# Nanobody replacements against a DUF1287 domain-containing protein

The target was a DUF1287 domain-containing protein from Bacteroidota.

Target sequence: MPNLRRFFERHNSSIAVTSLESDYLPGDIVSWVLSNGLTHIGIVSSNKIKGGANRYYIVHNIGAGQVYEDCLFQFKITGHYRYEP

Starting nanobody, numbered sequentially along the chain: QVQLVESGGGLVQPGGSLRLSCAASGSGPLYGGVGWYRQAPGKQRELVAHITYGGRTNYADSVKGRFTISRDNAKNTVYLQMNSLKPEDTAVYYCNEDAYYGSTITGGYYGASDSWGQGTQVTVSS

Folding the sequences together gives this model.
Amino acid sequence: MPNLRRFFERHNSSIAVTSLESDYLPGDIVSWVLSNGLTHIGIVSSNKIKGGANRYYIVHNIGAGQVYEDCLFQFKITGHYRYEP
Amino acid sequence: QVQLVESGGGLVQPGGSLRLSCAASGSGPLYGGVGWYRQAPGKQRELVAHITYGGRTNYADSVKGRFTISRDNAKNTVYLQMNSLKPEDTAVYYCNEDAYYGSTITGGYYGASDSWGQGTQVTVSS
């Protein structure tokens, strides 16, 4: 089974990886690489970070449950995907 | 995980400055957030400053305005510029990369890794 990155690239859903917060919109999928070579994937939520930031909490599974974290730029982003019906 | 090597410590007078460096052992990449921590004799290790891969910073109240954390992702290196040093800043300073704890299948969480370097001694004394 192809990984999620290859799926979105094959369906032309891949969009640029940028350092600009406003480029990451609710429903977008983001992938990161960790220094040990493992990858992680999350979804940009609709929960906007307060205080004038132009970014949203990331929804991902951590531990026993789903969590919302302000981690968009915490690690190196390797992919950014948007699926449009 | 990646073990980081600290350098740049030394003996300085009160009011002096030092710049600490934090680099991956070997040629490994540094893709995570990095924290600087310090431990004085008889005390617990405490977070001093943190920087994400994307450059967002956070500081302990005791060092705000005096210390600046920065990073050069092309060099896989993180720095701590320490100005207006006080005797209370005397400690061994460690850097540590955020790690993902748990399984990629069941999820996990981010925090300081269990892998600590030898640190670099900072001594502020007349």

All structures and binding outcomes were predicted from models of the target–binder complex, not measured.

## Trial 1. Y53M, Y100D, T106L

The binder received Y53M in CDR2 and Y100D and T106L in CDR3. The old residues' contacts were unknown because the starting design could not be placed reliably on the target. Predicted affinity decreased, and the start remained the running best. The variant's placement was also uncertain, leaving no structural explanation.

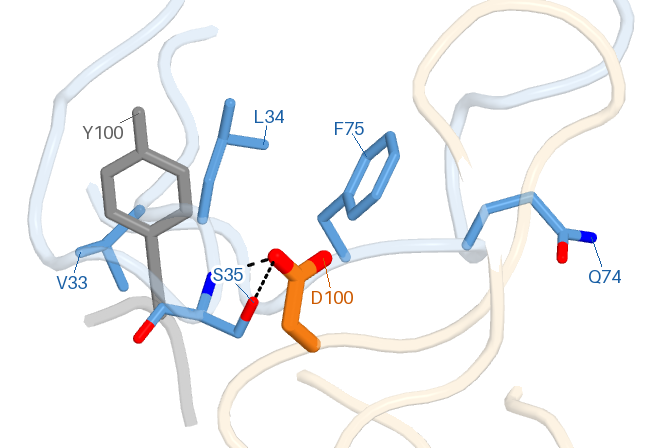
Y100D near target V33, L34, S35, Q74 and F75, with the old binder superposed on the new pose (old side chain gray, new orange, target residues blue). Throughout, dashed lines are the polar contacts of just the one model drawn; some don't hold up in repeat predictions, and the text doesn't count them.

## Trial 2. G33P, Y110G

G33P in CDR1 and Y110G in CDR3 were made in the starting design, whose contacts were undefined. The pair increased predicted affinity and was carried forward. A defined pose emerged, with binder P33 against target Q74 and F75 and no persistent contact from G110. Proline may have stiffened CDR1, or losing the tyrosine may have relieved an obstruction; the effects were not separated.

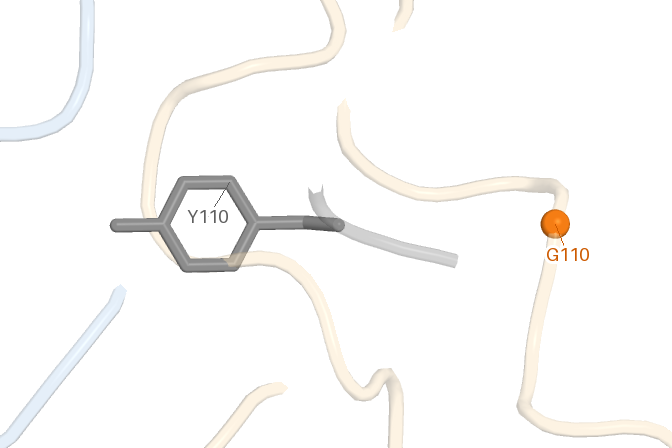
Y110G, with the old binder superposed on the new pose and no target residue near enough to draw.

## Trial 3. Y53L, E97K, Y100F, Y101R

Y53L in CDR2 was combined with E97K, Y100F and Y101R in CDR3. Binder Y53 had shared a backbone hydrogen bond with target Q74 and rested against F75 and K76. Binder E97 had hydrogen-bonded to target S35, Y100 had grazed target F75, and Y101 had lacked a stable partner.

Predicted affinity decreased sharply, and the set was discarded. No reliable pose remained. Losing the Y53 ring or reversing the charge at position 97 could have been responsible, but neither was isolated.

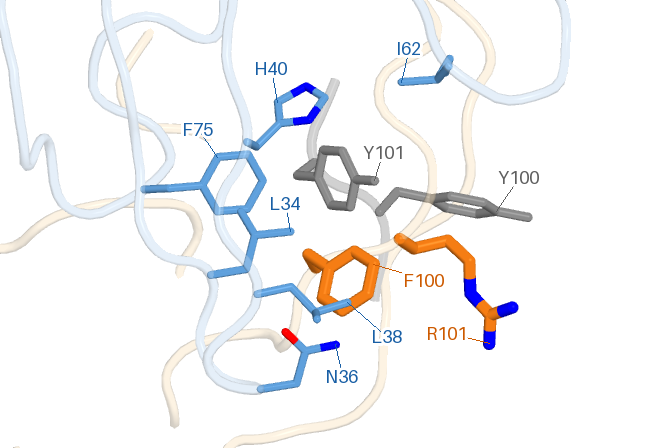
Y100F and Y101R with target L34, N36, L38, H40, I62 and F75.

## Trial 4. Y100I

Y100I replaced the CDR3 tyrosine that only brushed target F75. Predicted affinity increased, making this the running best. I100 nestled against target L34, H40, H60 and F75, suggesting that a compact, branched side chain fitted this largely nonpolar patch better than tyrosine. Aspartate and phenylalanine had been tried only in combinations, so their individual effects were unknown.

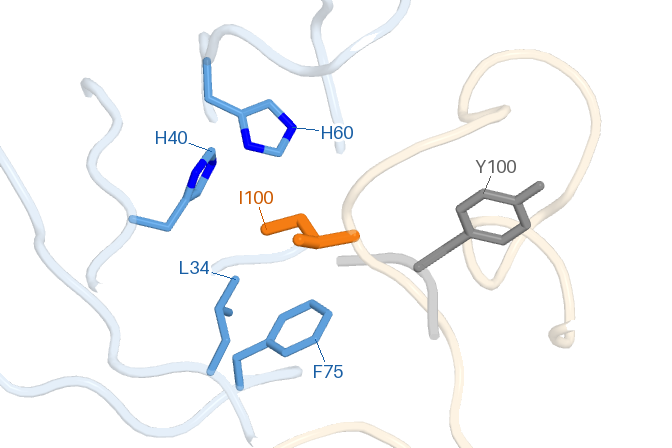
Y100I with target L34, H40, H60 and F75.

## Trial 5. G32N

G32N added a side chain in CDR1, where glycine had lightly touched target S35, Q74 and F75. The result was a decrease in predicted affinity, and the running best stood. N32 hydrogen-bonded to target S35 through both backbone and side chain and lay against S35 and F75. However, binder Y31 lost its backbone hydrogen bond with target K76, and binder I100 left target H40. These losses may have outweighed the new bonds.

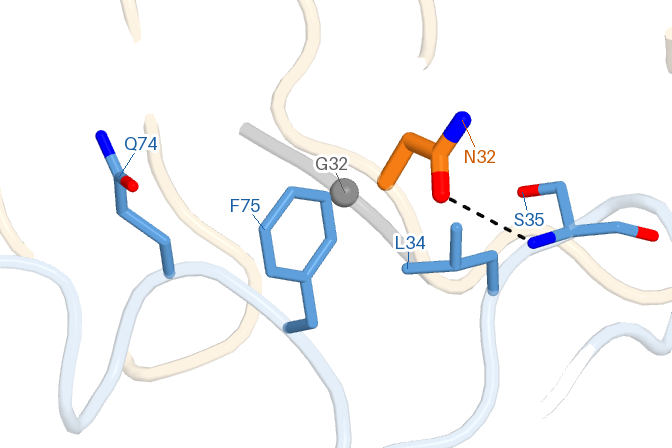
G32N with target L34, S35, Q74 and F75.

## Trial 6. T52I, G107P, A112L

T52I in CDR2 accompanied G107P and A112L in CDR3. Of the old residues, only T52 had consistently touched the target, at Q74. Predicted affinity increased, and all three replacements were kept. I52 contacted target F73 as well as Q74, while P107 and L112 made no lasting contact. Added nonpolar packing was a plausible cause, although this trial alone could not assign credit.

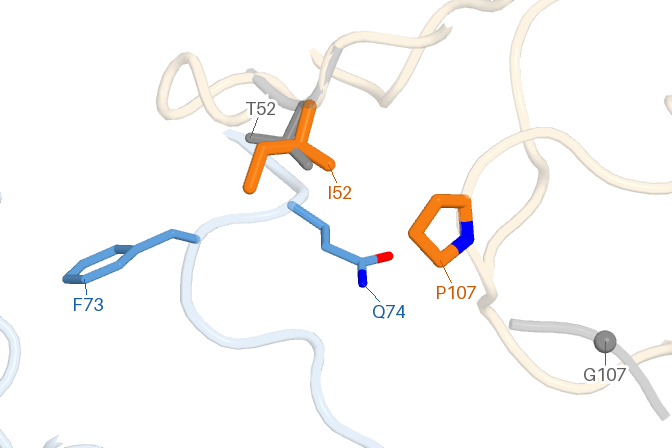
T52I and G107P with target F73 and Q74.

## Trial 7. G32N, A99V, S103G, T106V

G32N in CDR1 was tried with A99V, S103G and T106V in CDR3. The old contacts were marginal: binder G32 with target S35, Q74 and F75, A99 with target F75, and S103 with target I62 and E69. T106 had no steady partner. This combination increased predicted affinity and became the running best.

The pose shifted. Binder N32 again hydrogen-bonded to target S35, V99 pressed against target F75, and the G103 backbone bonded to target E69, while V106 remained unengaged. Binder I100 exchanged target L34 and H40 for Q74, Y101 reached target H60, and Y31 lost its backbone bond with target K76. The contrast with trial 5 suggested that the CDR3 replacements either accommodated N32 or offset its cost.

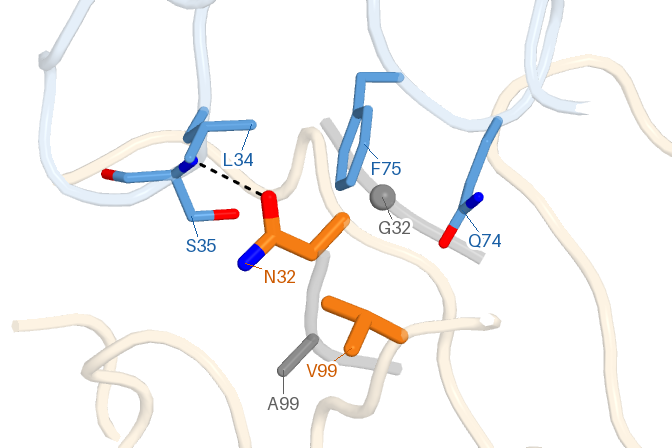
G32N and A99V with target L34, S35, Q74 and F75.

## Trial 8. D114S

D114S removed a negative charge from a CDR3 position without stable target contact. An increase in predicted affinity followed, and serine was retained. S114 did not engage the target either, but binder N32 gained contact with target L34. The effect was presumably indirect, and the contacts did not establish its cause.

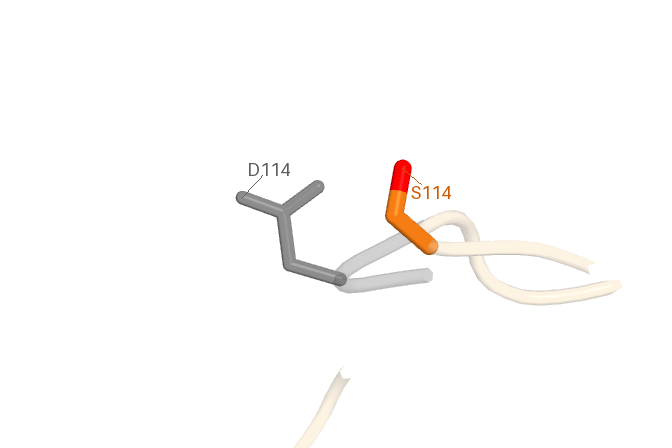
D114S, with no target residue near enough to draw.

## Trial 9. G110L, L112F

G110L and L112F enlarged two CDR3 residues. By this stage, binder G110 formed backbone hydrogen bonds with target S35 and N36, and L112 lay against target S35. Predicted affinity decreased, so neither replacement was kept.

L110 touched target I62 but lacked the backbone bonds, and F112 only grazed target N36. Binder V2 and N32 gained packing against target S35, whereas P29 lost its hydrogen bond there; N32 also lost packing with target L34, and Y101 with target N61. The added bulk probably disturbed the loop's close approach, though either replacement could have done so.

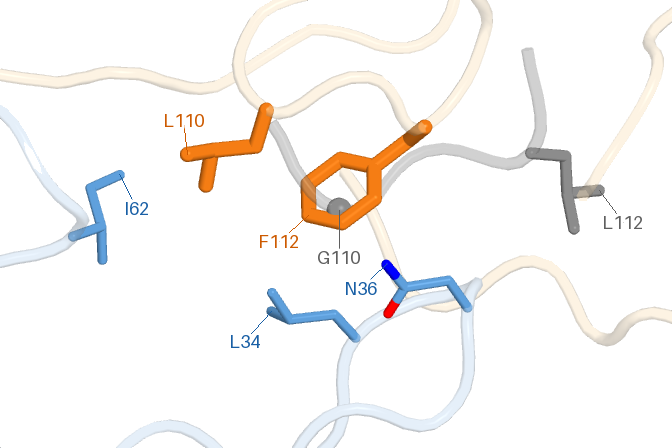
G110L and L112F with target L34, N36 and I62, the old binder superposed on the new pose.

## Trial 10. I52T

I52T restored the original CDR2 threonine where isoleucine had contacted target F73 and Q74. The decrease in predicted affinity was large, and I52 stayed. T52 still touched Q74 but traded packing against F73 for a hydrogen bond to its backbone. Binder R56 also lost its bond to the backbone of target D70. Nonpolar contact thus appeared more valuable here than a hydroxyl, supporting a role for T52I in trial 6.

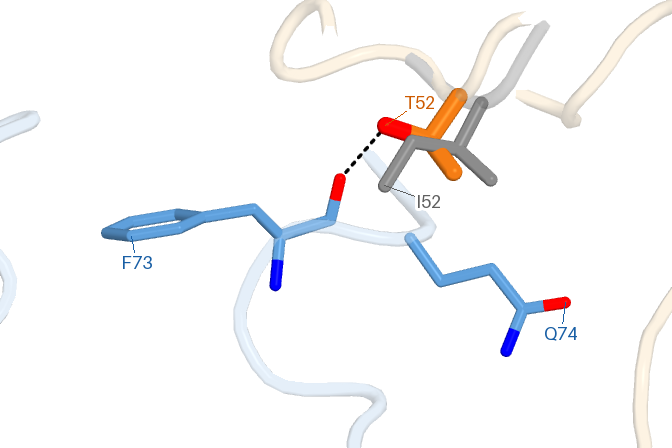
I52T with target F73 and Q74.

## Trial 11. N32P

N32P replaced the CDR1 asparagine that hydrogen-bonded to target S35 and touched L34 and F75. Predicted affinity decreased steeply, and the variant was dropped. It could not be positioned reliably on the target. Proline lacks both a backbone NH and a polar side chain, so it may have broken the S35 bonds while distorting the loop.

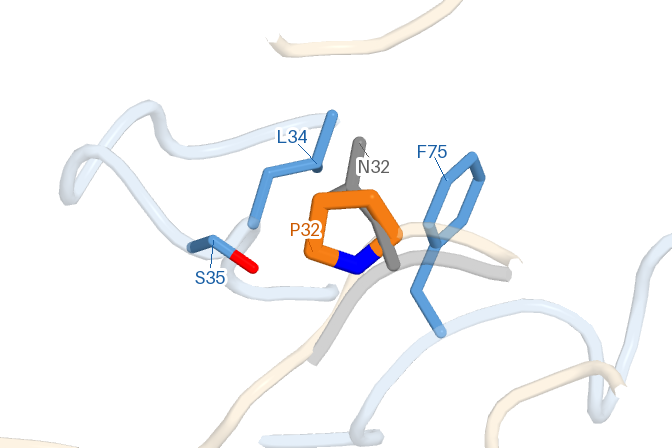
N32P with target L34, S35 and F75, the variant superposed on the earlier design's pose.

## Trial 12. Y53R

Y53R replaced the CDR2 tyrosine that lay against target F75 and K76 and shared a backbone bond with Q74. A large decrease in predicted affinity left the running best unchanged. No dependable pose was obtained. Arginine probably sacrificed aromatic packing and may have been repelled by target K76.

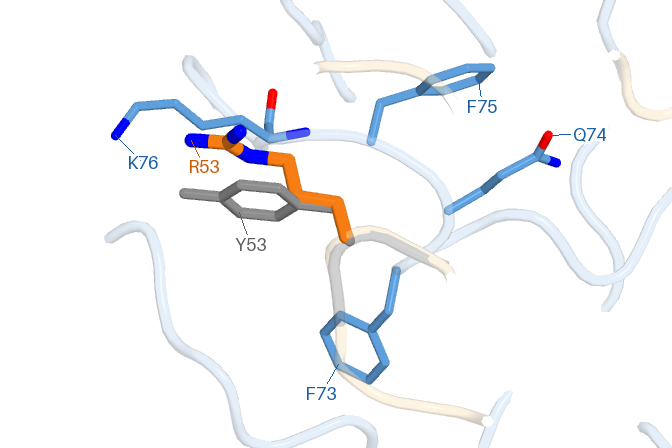
Y53R with target F73, Q74, F75 and K76, the variant superposed on the earlier design's pose.

## Trial 13. V99Y

V99Y introduced a ring where the CDR3 valine had met target F75. Predicted affinity decreased, and valine was retained. Y99 reached target I62 as well as F75, but binder N32 lost contact with target L34, and Y101 lost its hydrogen bond to target N61. The larger side chain may have displaced its neighbors.

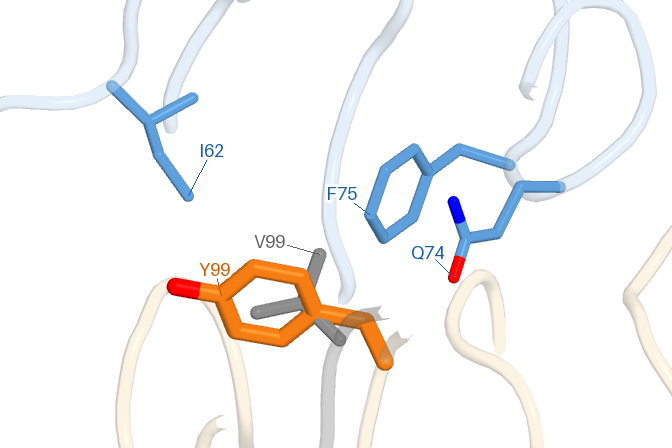
V99Y with target I62, Q74 and F75.

## Trial 14. N32A

N32A shortened the CDR1 residue that bonded to target S35 and contacted L34 and F75. This decreased predicted affinity and was not adopted. A32 kept only the F75 contact. Binder Y31 regained its backbone bond with target K76, but P29 lost its bond to target S35, and Y101 separated from target N61. In this background, asparagine's polar network appeared worth its cost.

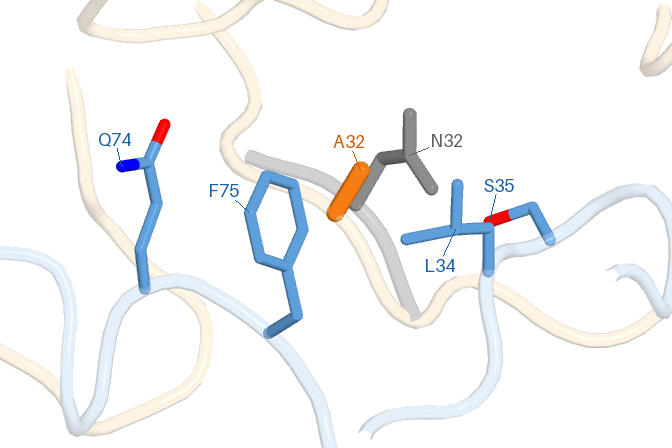
N32A with target L34, S35, Q74 and F75.

## Trial 15. L112A

L112A restored alanine where the CDR3 leucine had rested on target S35. Predicted affinity decreased, so leucine stayed. A112 made no stable contact, and the binder P29 backbone lost its bond to S35. Leucine's reach may have helped hold both loops around that serine.

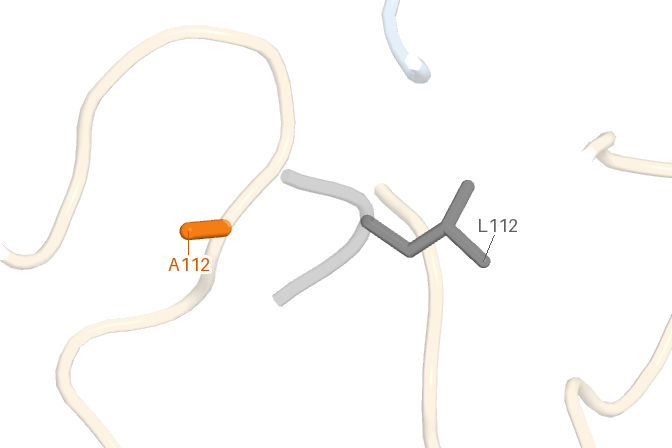
L112A, with the old binder superposed on the new pose and no target residue near enough to draw.

## Trial 16. I52Q

I52Q placed a polar side chain where the CDR2 isoleucine had touched target F73 and Q74. The replacement decreased predicted affinity and was set aside. Q52 contacted only Q74, and binder R56 again lost its bond to the target D70 backbone. As with threonine, lost packing against F73 was a likely contributor.

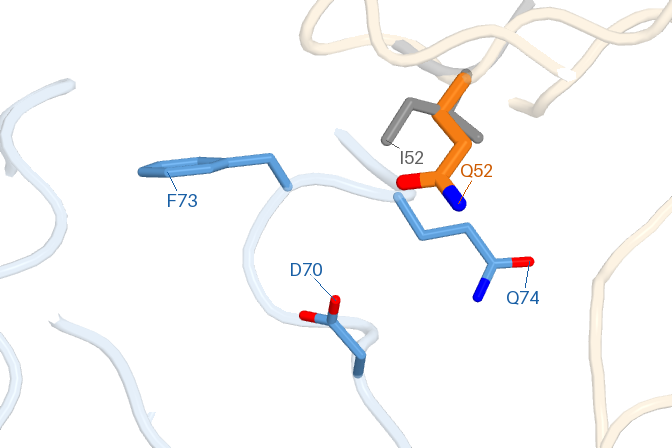
I52Q with target D70, F73 and Q74.

## Final design

The overall best design came from trial 8 and carried G32N, G33P, T52I, A99V, Y100I, S103G, T106V, G107P, Y110G, A112L and D114S. Predicted affinity had increased greatly over the start, and the interface was modeled with confidence.

Final sequence: QVQLVESGGGLVQPGGSLRLSCAASGSGPLYNPVGWYRQAPGKQRELVAHIIYGGRTNYADSVKGRFTISRDNAKNTVYLQMNSLKPEDTAVYYCNEDVIYGGTIVPGYGGLSSSWGQGTQVTVSS

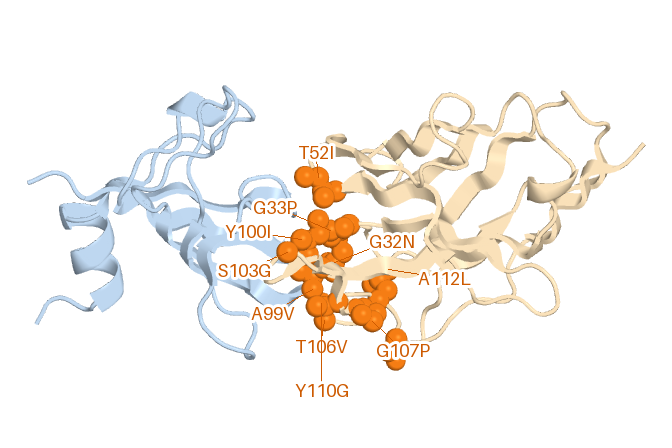
The final complex, with the target pale blue, the binder pale orange and side chains differing from the start as orange spheres.

## What the predictions favored

The predictions favored nonpolar and aromatic packing along target F73–K76, supplied by binder P33, I52, Y53, V99 and I100. Single replacements supported branched aliphatic residues at positions 52, 99 and 100, and tyrosine over arginine at 53. CDR2 backbone bonds and a salt bridge from binder R56 to target D70 completed this region.

Target S35 organized a polar network involving binder P29, Y31, N32, E97 and G110, with L112 alongside. Asparagine at 32 was favored only in the later background. Binder Y101 covered target H60–I62, A64 and V67, Y109 met target L34, L38 and I62, and the G102 and G103 backbones bonded to target E69, although these four positions were not tested individually.

The models disfavored proline at binder position 32, arginine at 53, polar residues at 52, tyrosine at 99, alanine at 32 or 112, and joint enlargement of 110 and 112. A new contact often failed to increase predicted affinity when existing hydrogen bonds were lost elsewhere.